# Nanobody variants against a DUF1508 protein

The target is a DUF1508 domain-containing protein from unclassified Candidatus Rokubacteria.

Target sequence: MGVGSGKPGGTEASMTLHIVEIRGRAMWWTWMIRDSAGVLLEESRTQFRSAEAAELQGRTRIAELKIPG

Starting nanobody, numbered sequentially along the chain: QVQLQESGGGLVQPGGSLRLSCAASGFTISNHYMYWVRQAPEKGLEWVSTITPGEGTTYYKDSVKGRFTVSRDNAKNTLYLQMNSLKPEDAAQYYCAALITRGGIIKYYRGQGTQVTVSS

Modelled complex:
Amino acid sequence: MGVGSGKPGGTEASMTLHIVEIRGRAMWWTWMIRDSAGVLLEESRTQFRSAEAAELQGRTRIAELKIPG
Amino acid sequence: QVQLQESGGGLVQPGGSLRLSCAASGFTISNHYMYWVRQAPEKGLEWVSTITPGEGTTYYKDSVKGRFTVSRDNAKNTLYLQMNSLKPEDAAQYYCAALITRGGIIKYYRGQGTQVTVSS
Repeated sequence: MGVGSGKPGGTEASMTLHIVEIRGRAMWWTWMIRDSAGVLLEESRTQFRSAEAAELQGRTRIAELKIPG
Repeated sequence: QVQLQESGGGLVQPGGSLRLSCAASGFTISNHYMYWVRQAPEKGLEWVSTITPGEGTTYYKDSVKGRFTVSRDNAKNTLYLQMNSLKPEDAAQYYCAALITRGGIIKYYRGQGTQVTVSS
């Protein structure tokens, strides 16, 4: 517990990745990244042709996130 | 305990080559998504390459495709990045990263990094 101020943050973070199917005239997928408390950290700015593509890109985005702490 | 330790960085001339290594312990790298990311001065973290669990499908940032190759040696539990035709734009601290998923929760780990410097 060496973190200074505000929301607790460590050098390691836990997240969830959510793949969201959007149905209309065509189907497409997006992703959302949430922290352990369920708070939205980021969501995709583009749509994907498959759930697999969305998951791949969402995981890549997690690898780029700068973890506070 | 999960640990990632990068090595193999150094100083190289434009057009040169380097091979980075990332020794992993506390988990089996072939069971998880593994990444190379990099950070240049005054810039955020930038994705470079991915190798997927199991069959090991590889993906690359467009600007490095054809020049960089990610691979792993599962017996040594080690991830590699072969970097050829290096450009000044590739100079950065390079990090190995792992996404370890358990029960729907993604644990993100990143090593200390290794410096790649490209000078004329």

Every structure and outcome here is computed, and none comes from a measurement.

## The CDR3 loop

The first mutant combines Leu99→Ile and Thr101→Val in the nanobody. Leu99 rests against the target's helical Arg59 and Ile62, while Thr101 only grazes Arg59. The mutant scores below the starting design, which remains the parent, the best design so far. It cannot be placed reliably on the target, so contacts offer no explanation.

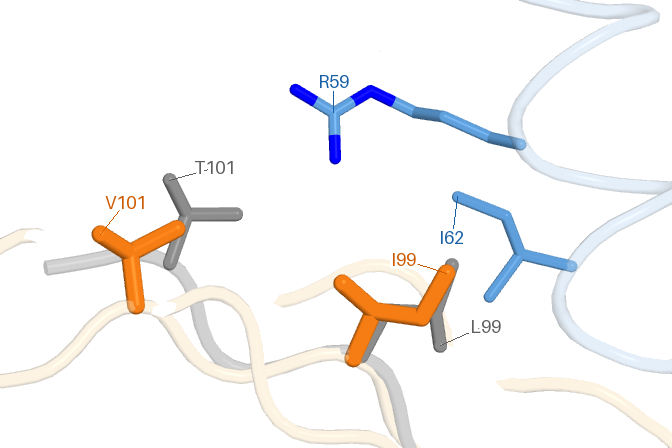
Leu99→Ile and Thr101→Val overlaid on the parent's pose near Arg59 and Ile62, with old side chains gray, new ones orange and target residues blue. Each close-up shows one of several predicted models, with close polar atoms joined by dashes; the discussion ignores those that don't recur across predictions.

Leu99→Ile is next paired with Ile106→Lys, at a residue whose backbone hydrogen-bonds to that of target Met15. The predicted effect is negative. The binding mode is uncertain, and although both mutants share Ile99, neither isolates it.

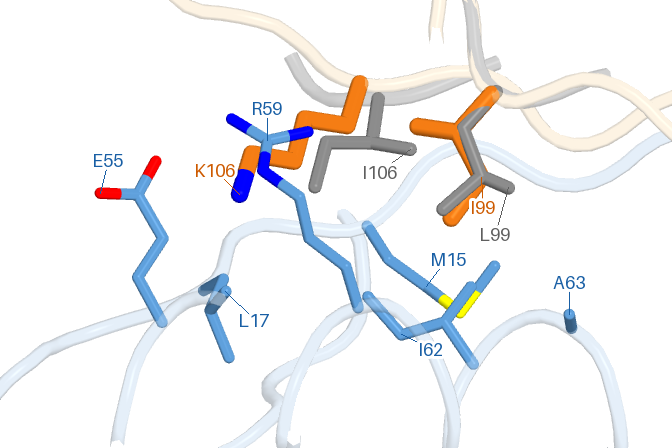
Leu99→Ile and Ile106→Lys on the parent's pose, near target Met15, Arg59 and Ile62.

Ile105→Thr and Tyr109→Leu change side chains that lie against Ser14 and Glu12, respectively, on the target's strand. This mutant comes out far behind in the prediction, with no dependable placement. Both side chains shrink, so they may cover the strand less well.

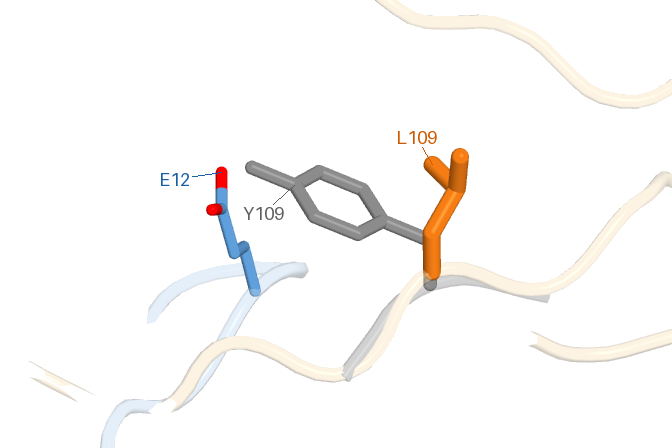
Tyr109→Leu on the parent's pose, beside target Glu12.

## CDR1 on the helix, CDR3 on the strand

Tyr33→Trp in CDR1 comes with Lys107→Tyr in CDR3. Tyr33 leans on target Arg59, and Lys107 just brushes target Ala13 and Ser14. The mutant scores above the parent and takes its place. Trp33 reaches target Leu56 as well as Arg59, and Tyr107 settles against Ser14. The broader ring surfaces probably improve packing, though the credit cannot be divided.

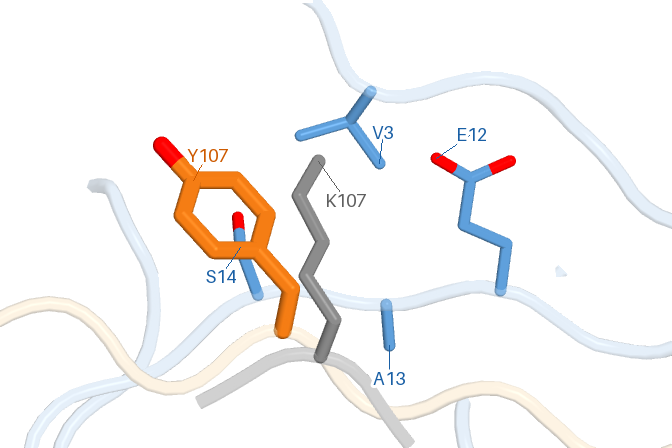
Lys107→Tyr with target Val3, Glu12, Ala13 and Ser14.

In this parent, Ile106 bonds to the target's Met15 backbone and touches its Leu17, while Tyr107 covers Ser14. With Ile106→Trp and Tyr107→Met, the nanobody is expected to be a much weaker binder. No clear pose emerges; the indole may be too bulky, or the ring at 107 may be missed.

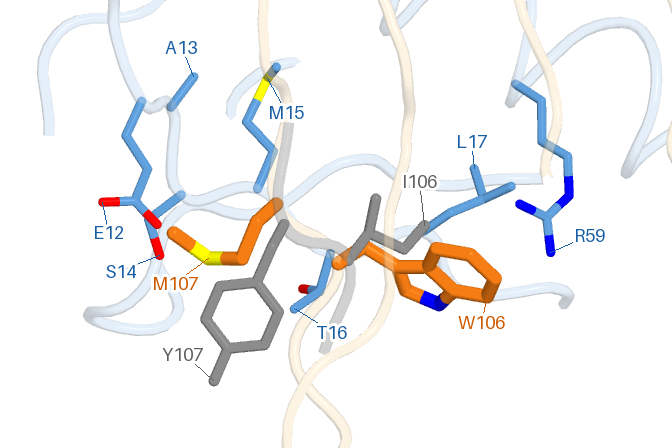
Ile106→Trp and Tyr107→Met along target Glu12 to Leu17, with Arg59.

Ile106→Leu alters the same Leu17 contact, here alongside Tyr108→Lys. Tyr108 pairs its backbone with target Ala13, touches Ala13, Ala63 and Ile67, and hydrogen-bonds to the Ala63 backbone. The predicted effect is strongly negative, and the pose is unresolved. Either replacement could disturb the loop's fit between strand and helix.

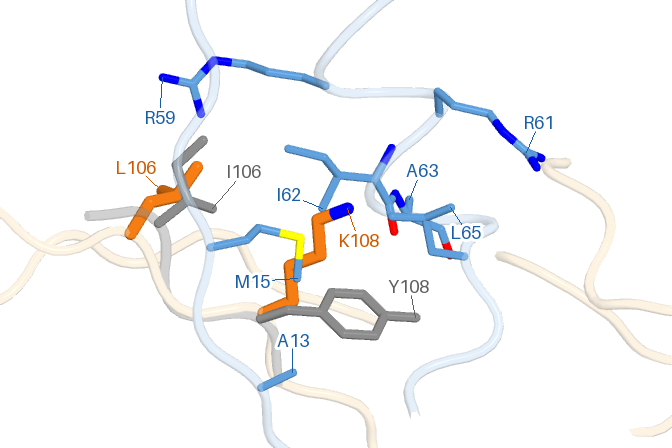
Ile106→Leu and Tyr108→Lys on the parent's pose, near target Ala13, Met15, Ile62 and Ala63.

Trp33→Tyr restores the original ring where tryptophan spans target Leu56 and Arg59, again with Ile106→Leu. The pair scores far below the parent. Without a trustworthy pose, reduced coverage of Leu56 and altered branching at 106 are only candidate causes.

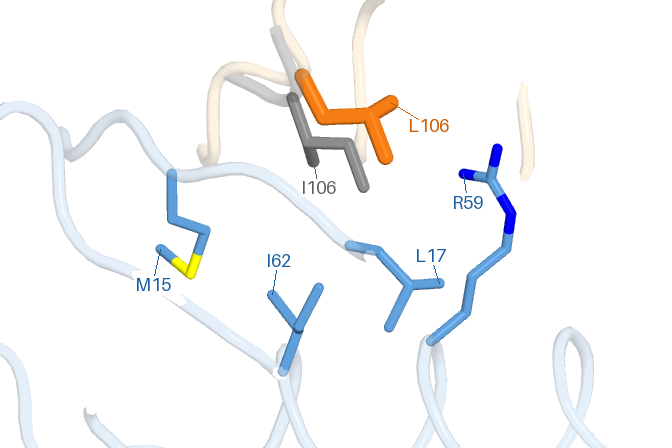
Ile106→Leu on the parent's pose, among target Met15, Leu17, Arg59 and Ile62.

Tyr108→Phe removes just the hydroxyl that bonds to the backbone of target Ala63. The mutant falls far behind in the prediction and has no settled placement. This suggests that an aromatic ring here depends on its polar anchor.

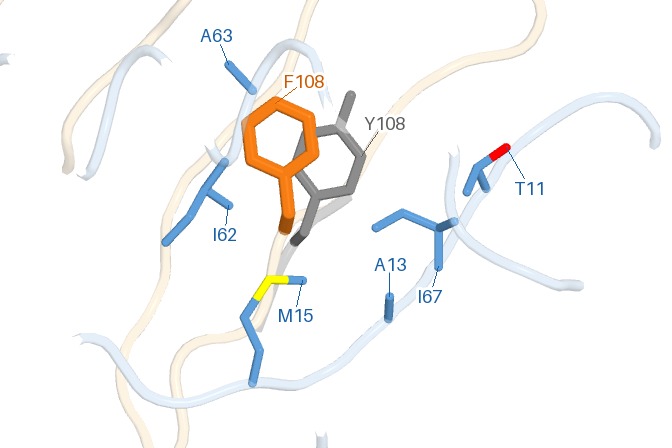
Tyr108→Phe on the parent's pose, near target Ala13, Ala63 and Ile67.

Leu99→Asp and Ile106→Leu change the residues touching target Arg59 and Ile62, and Met15 and Leu17, respectively. A much weaker binder is expected. The geometry is uncertain, but burying a carboxylate beside Ile62 could be costly, and Leu106 may contribute.

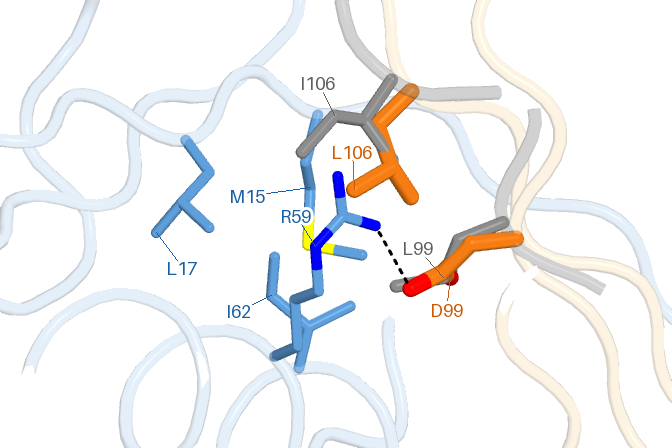
Leu99→Asp and Ile106→Leu with target Met15, Leu17, Arg59 and Ile62.

Tyr107→Phe takes the hydroxyl off the ring lying over target Ser14. The mutant scores about level with the parent, which keeps its tyrosine. Phe107 makes the same contact, so the ring seems to do the work.

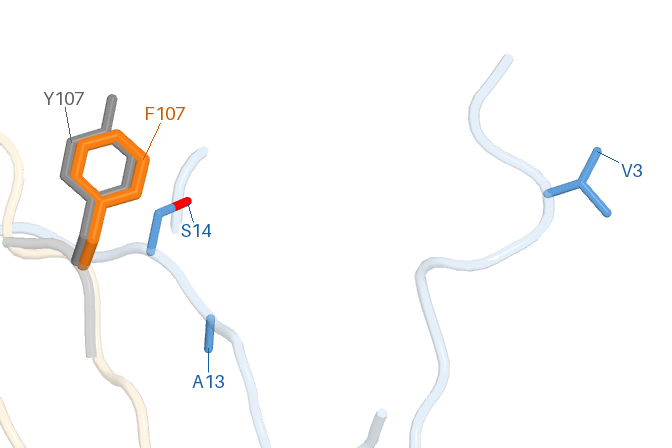
Tyr107→Phe beside target Val3, Ala13 and Ser14.

Trp33→Asp puts a small acid in place of the indole against target Leu56 and Arg59. The predicted effect is large and negative, with no reliable pose. Any attraction to the arginine apparently cannot make up for the lost aromatic surface.

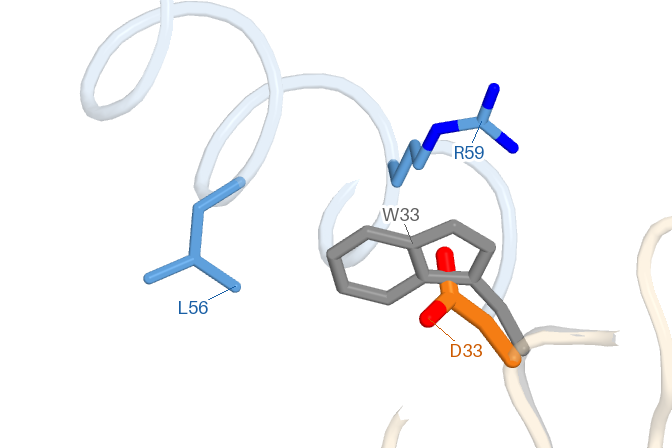
Trp33→Asp on the parent's pose, beside target Leu56 and Arg59.

Ile106→Ala trims the side chain touching target Leu17, while Tyr108→Phe removes the hydroxyl bonded to target Ala63. This mutant scores below the parent. It also docks differently: Ala106 pairs with the backbone of target Gln47 and Arg49 and touches Phe48, while Phe108 meets target Glu52, Ala53 and Leu56. Losing two supports may make the original site less favorable.

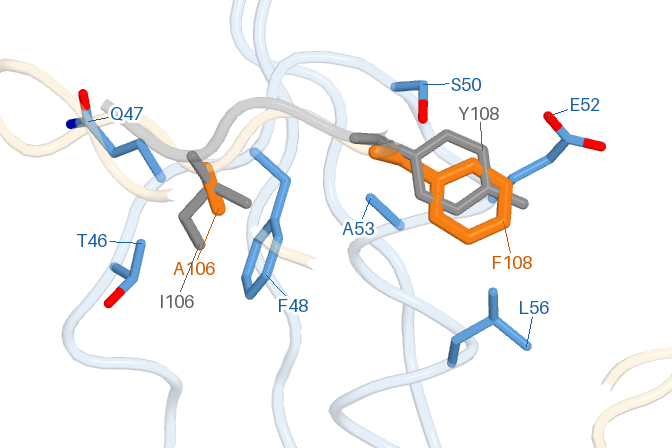
Ile106→Ala and Tyr108→Phe near target Gln47, Phe48, Glu52, Ala53 and Leu56, with the parent overlaid on the mutant's pose.

## CDR3 at Arg59 and the end of the target helix

Thr101→Asp changes a residue that only skims target Arg59, and Tyr108→Val removes the ring contacting target Ala13, Ala63 and Ile67. The mutant comes out ahead in the prediction and becomes the parent. Asp101 forms a salt bridge with Arg59, Val108 makes backbone hydrogen bonds with target Glu12 and Ala13, and the binder's Leu99 gains contact with Ala63. Charge pairing and a reseated loop could both help, but neither replacement is tested alone.

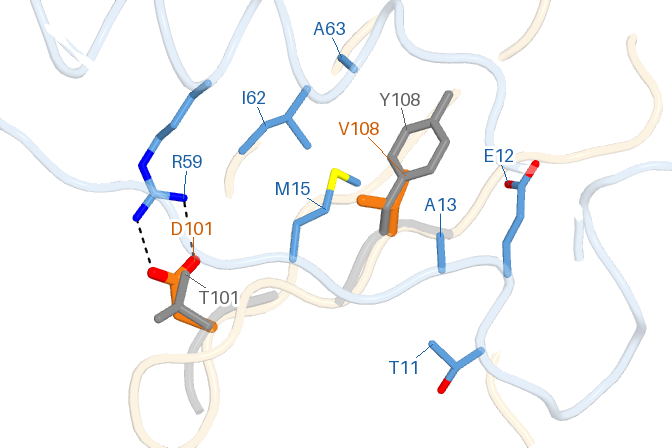
Thr101→Asp and Tyr108→Val with target Glu12, Ala13, Arg59 and Ala63.

Ile106→Leu is now combined with Val108→Tyr. In the parent, Ile106 touches target Ile62 and Val108 pairs with the strand. The predicted effect is negative. Tyr108 regains its Ala63 and Ile67 contacts but lacks the Glu12 bond, Leu106 keeps the Met15 bond but leaves Ile62, and Leu99 loses Ala63. These losses seem to outweigh the restored ring.

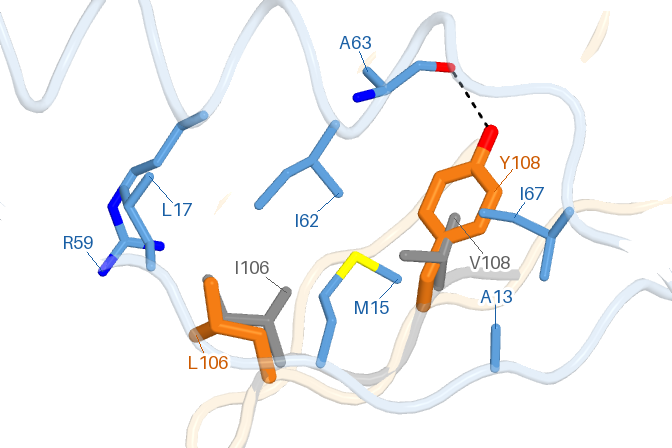
Ile106→Leu and Val108→Tyr with target Ala13, Met15, Ile62, Ala63 and Ile67.

Val108→Arg lengthens a residue that holds target Glu12 and Ala13 only through its backbone. The mutant is expected to be a stronger binder and is carried forward. Arg108 keeps the Ala13 bond, lies along target Met15, Ile62 and Ala63, and hydrogen-bonds to the backbone of Ile62 and Leu65, although the binder's Leu99 gives up Ala63. Arginine probably suits this spot because its stem fills the gap while its guanidinium caps free carbonyls at the helix end.

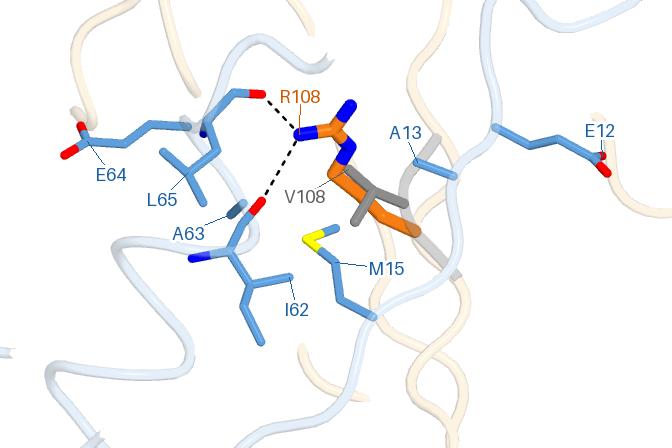
Val108→Arg among target Ala13, Met15, Ile62, Ala63 and Leu65.

Arg108→Asn puts a short, neutral amide in place of that link to the helix end. It scores far below the parent. Asn108 still bonds to target Ala13 and Ile62 and touches Ile67, but loses the Leu65 bond and the packing against Met15, Ile62 and Ala63. Polarity without length or charge appears insufficient.

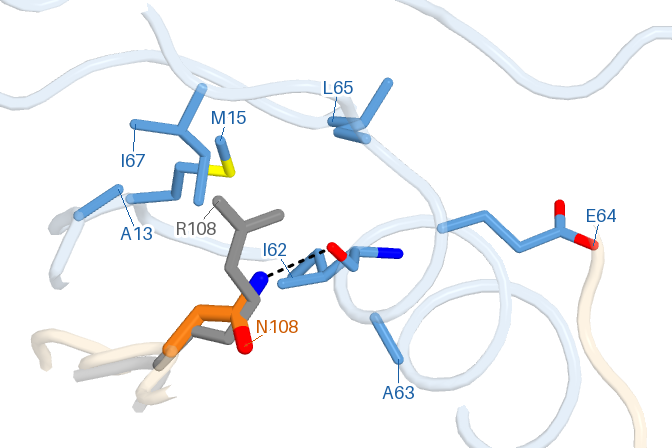
Arg108→Asn with target Ala13, Met15, Ile62, Leu65 and Ile67.

His32→Glu, at a CDR1 position with no lasting target contact, accompanies Arg108→Lys at the helix end. The mutant comes out behind in the prediction. Glu32 likewise finds no steady partner. Lys108 bonds to the backbone of target Ala13, Ile62, Ala63 and Leu65 but lies against only Ala63, and the binder's Arg110 loses its backbone bond to target Thr11. Poorer packing is a plausible cause, though the new charge at 32 may also matter.

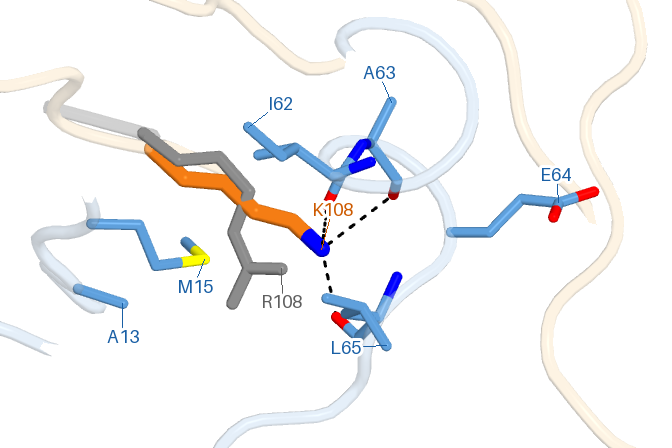
Arg108→Lys with target Ala13, Met15, Ile62, Ala63 and Leu65.

Asp101→Pro removes the acid paired with target Arg59, and Ile106→Val shortens the side chain against target Ile62. The predicted effect is strongly negative, with no convincing placement. The missing salt bridge, proline's constraint on the loop and the smaller side chain could each contribute.

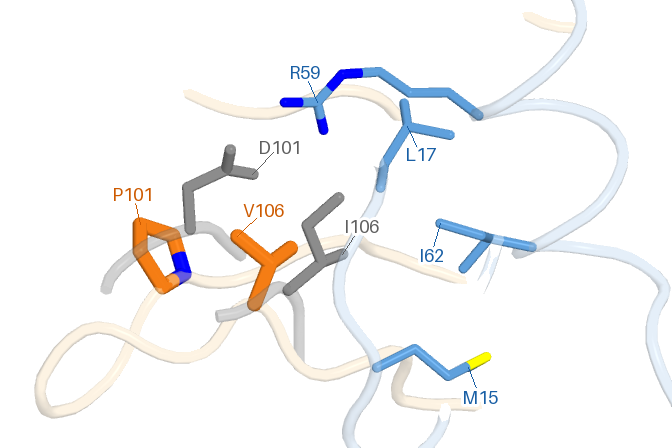
Asp101→Pro and Ile106→Val on the parent's pose, near target Met15, Leu17, Arg59 and Ile62.

## The whole interface

The best design carries Tyr33→Trp, Thr101→Asp, Lys107→Tyr and Tyr108→Arg. It scores far above the start, and its interface is predicted with confidence.

Final sequence: QVQLQESGGGLVQPGGSLRLSCAASGFTISNHWMYWVRQAPEKGLEWVSTITPGEGTTYYKDSVKGRFTVSRDNAKNTLYLQMNSLKPEDAAQYYCAALIDRGGIIYRYRGQGTQVTVSS

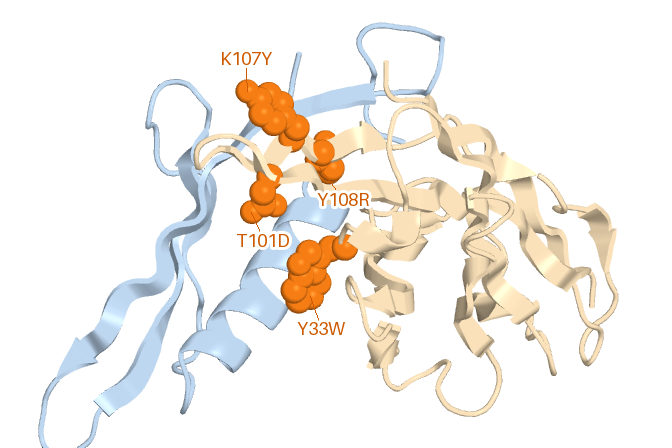
The final complex, with the target pale blue, the binder pale orange and side chains that differ from the start as orange spheres.

The predictions favor a binder that holds the target's strand and helix together. Binder residues 106, 108 and 110 pair with the strand through their backbones, while Ile105, Tyr109 and a ring at 107, either tyrosine or phenylalanine, cover it. Around the helix's Arg59, the favored set is a broad aromatic at 33, leucine at 99 and an acid at 101. At 108, arginine does best, combining nonpolar contact with hydrogen bonds to the helix end. The binder's Tyr35, Val37, Leu45, Trp47 and Tyr59 also line the helix but are never varied.

The clearest things to avoid are aspartate at 33 and phenylalanine or asparagine at 108. Isoleucine is the safest choice at 106: every mutant that replaces it scores below its parent, although each also carries a second replacement.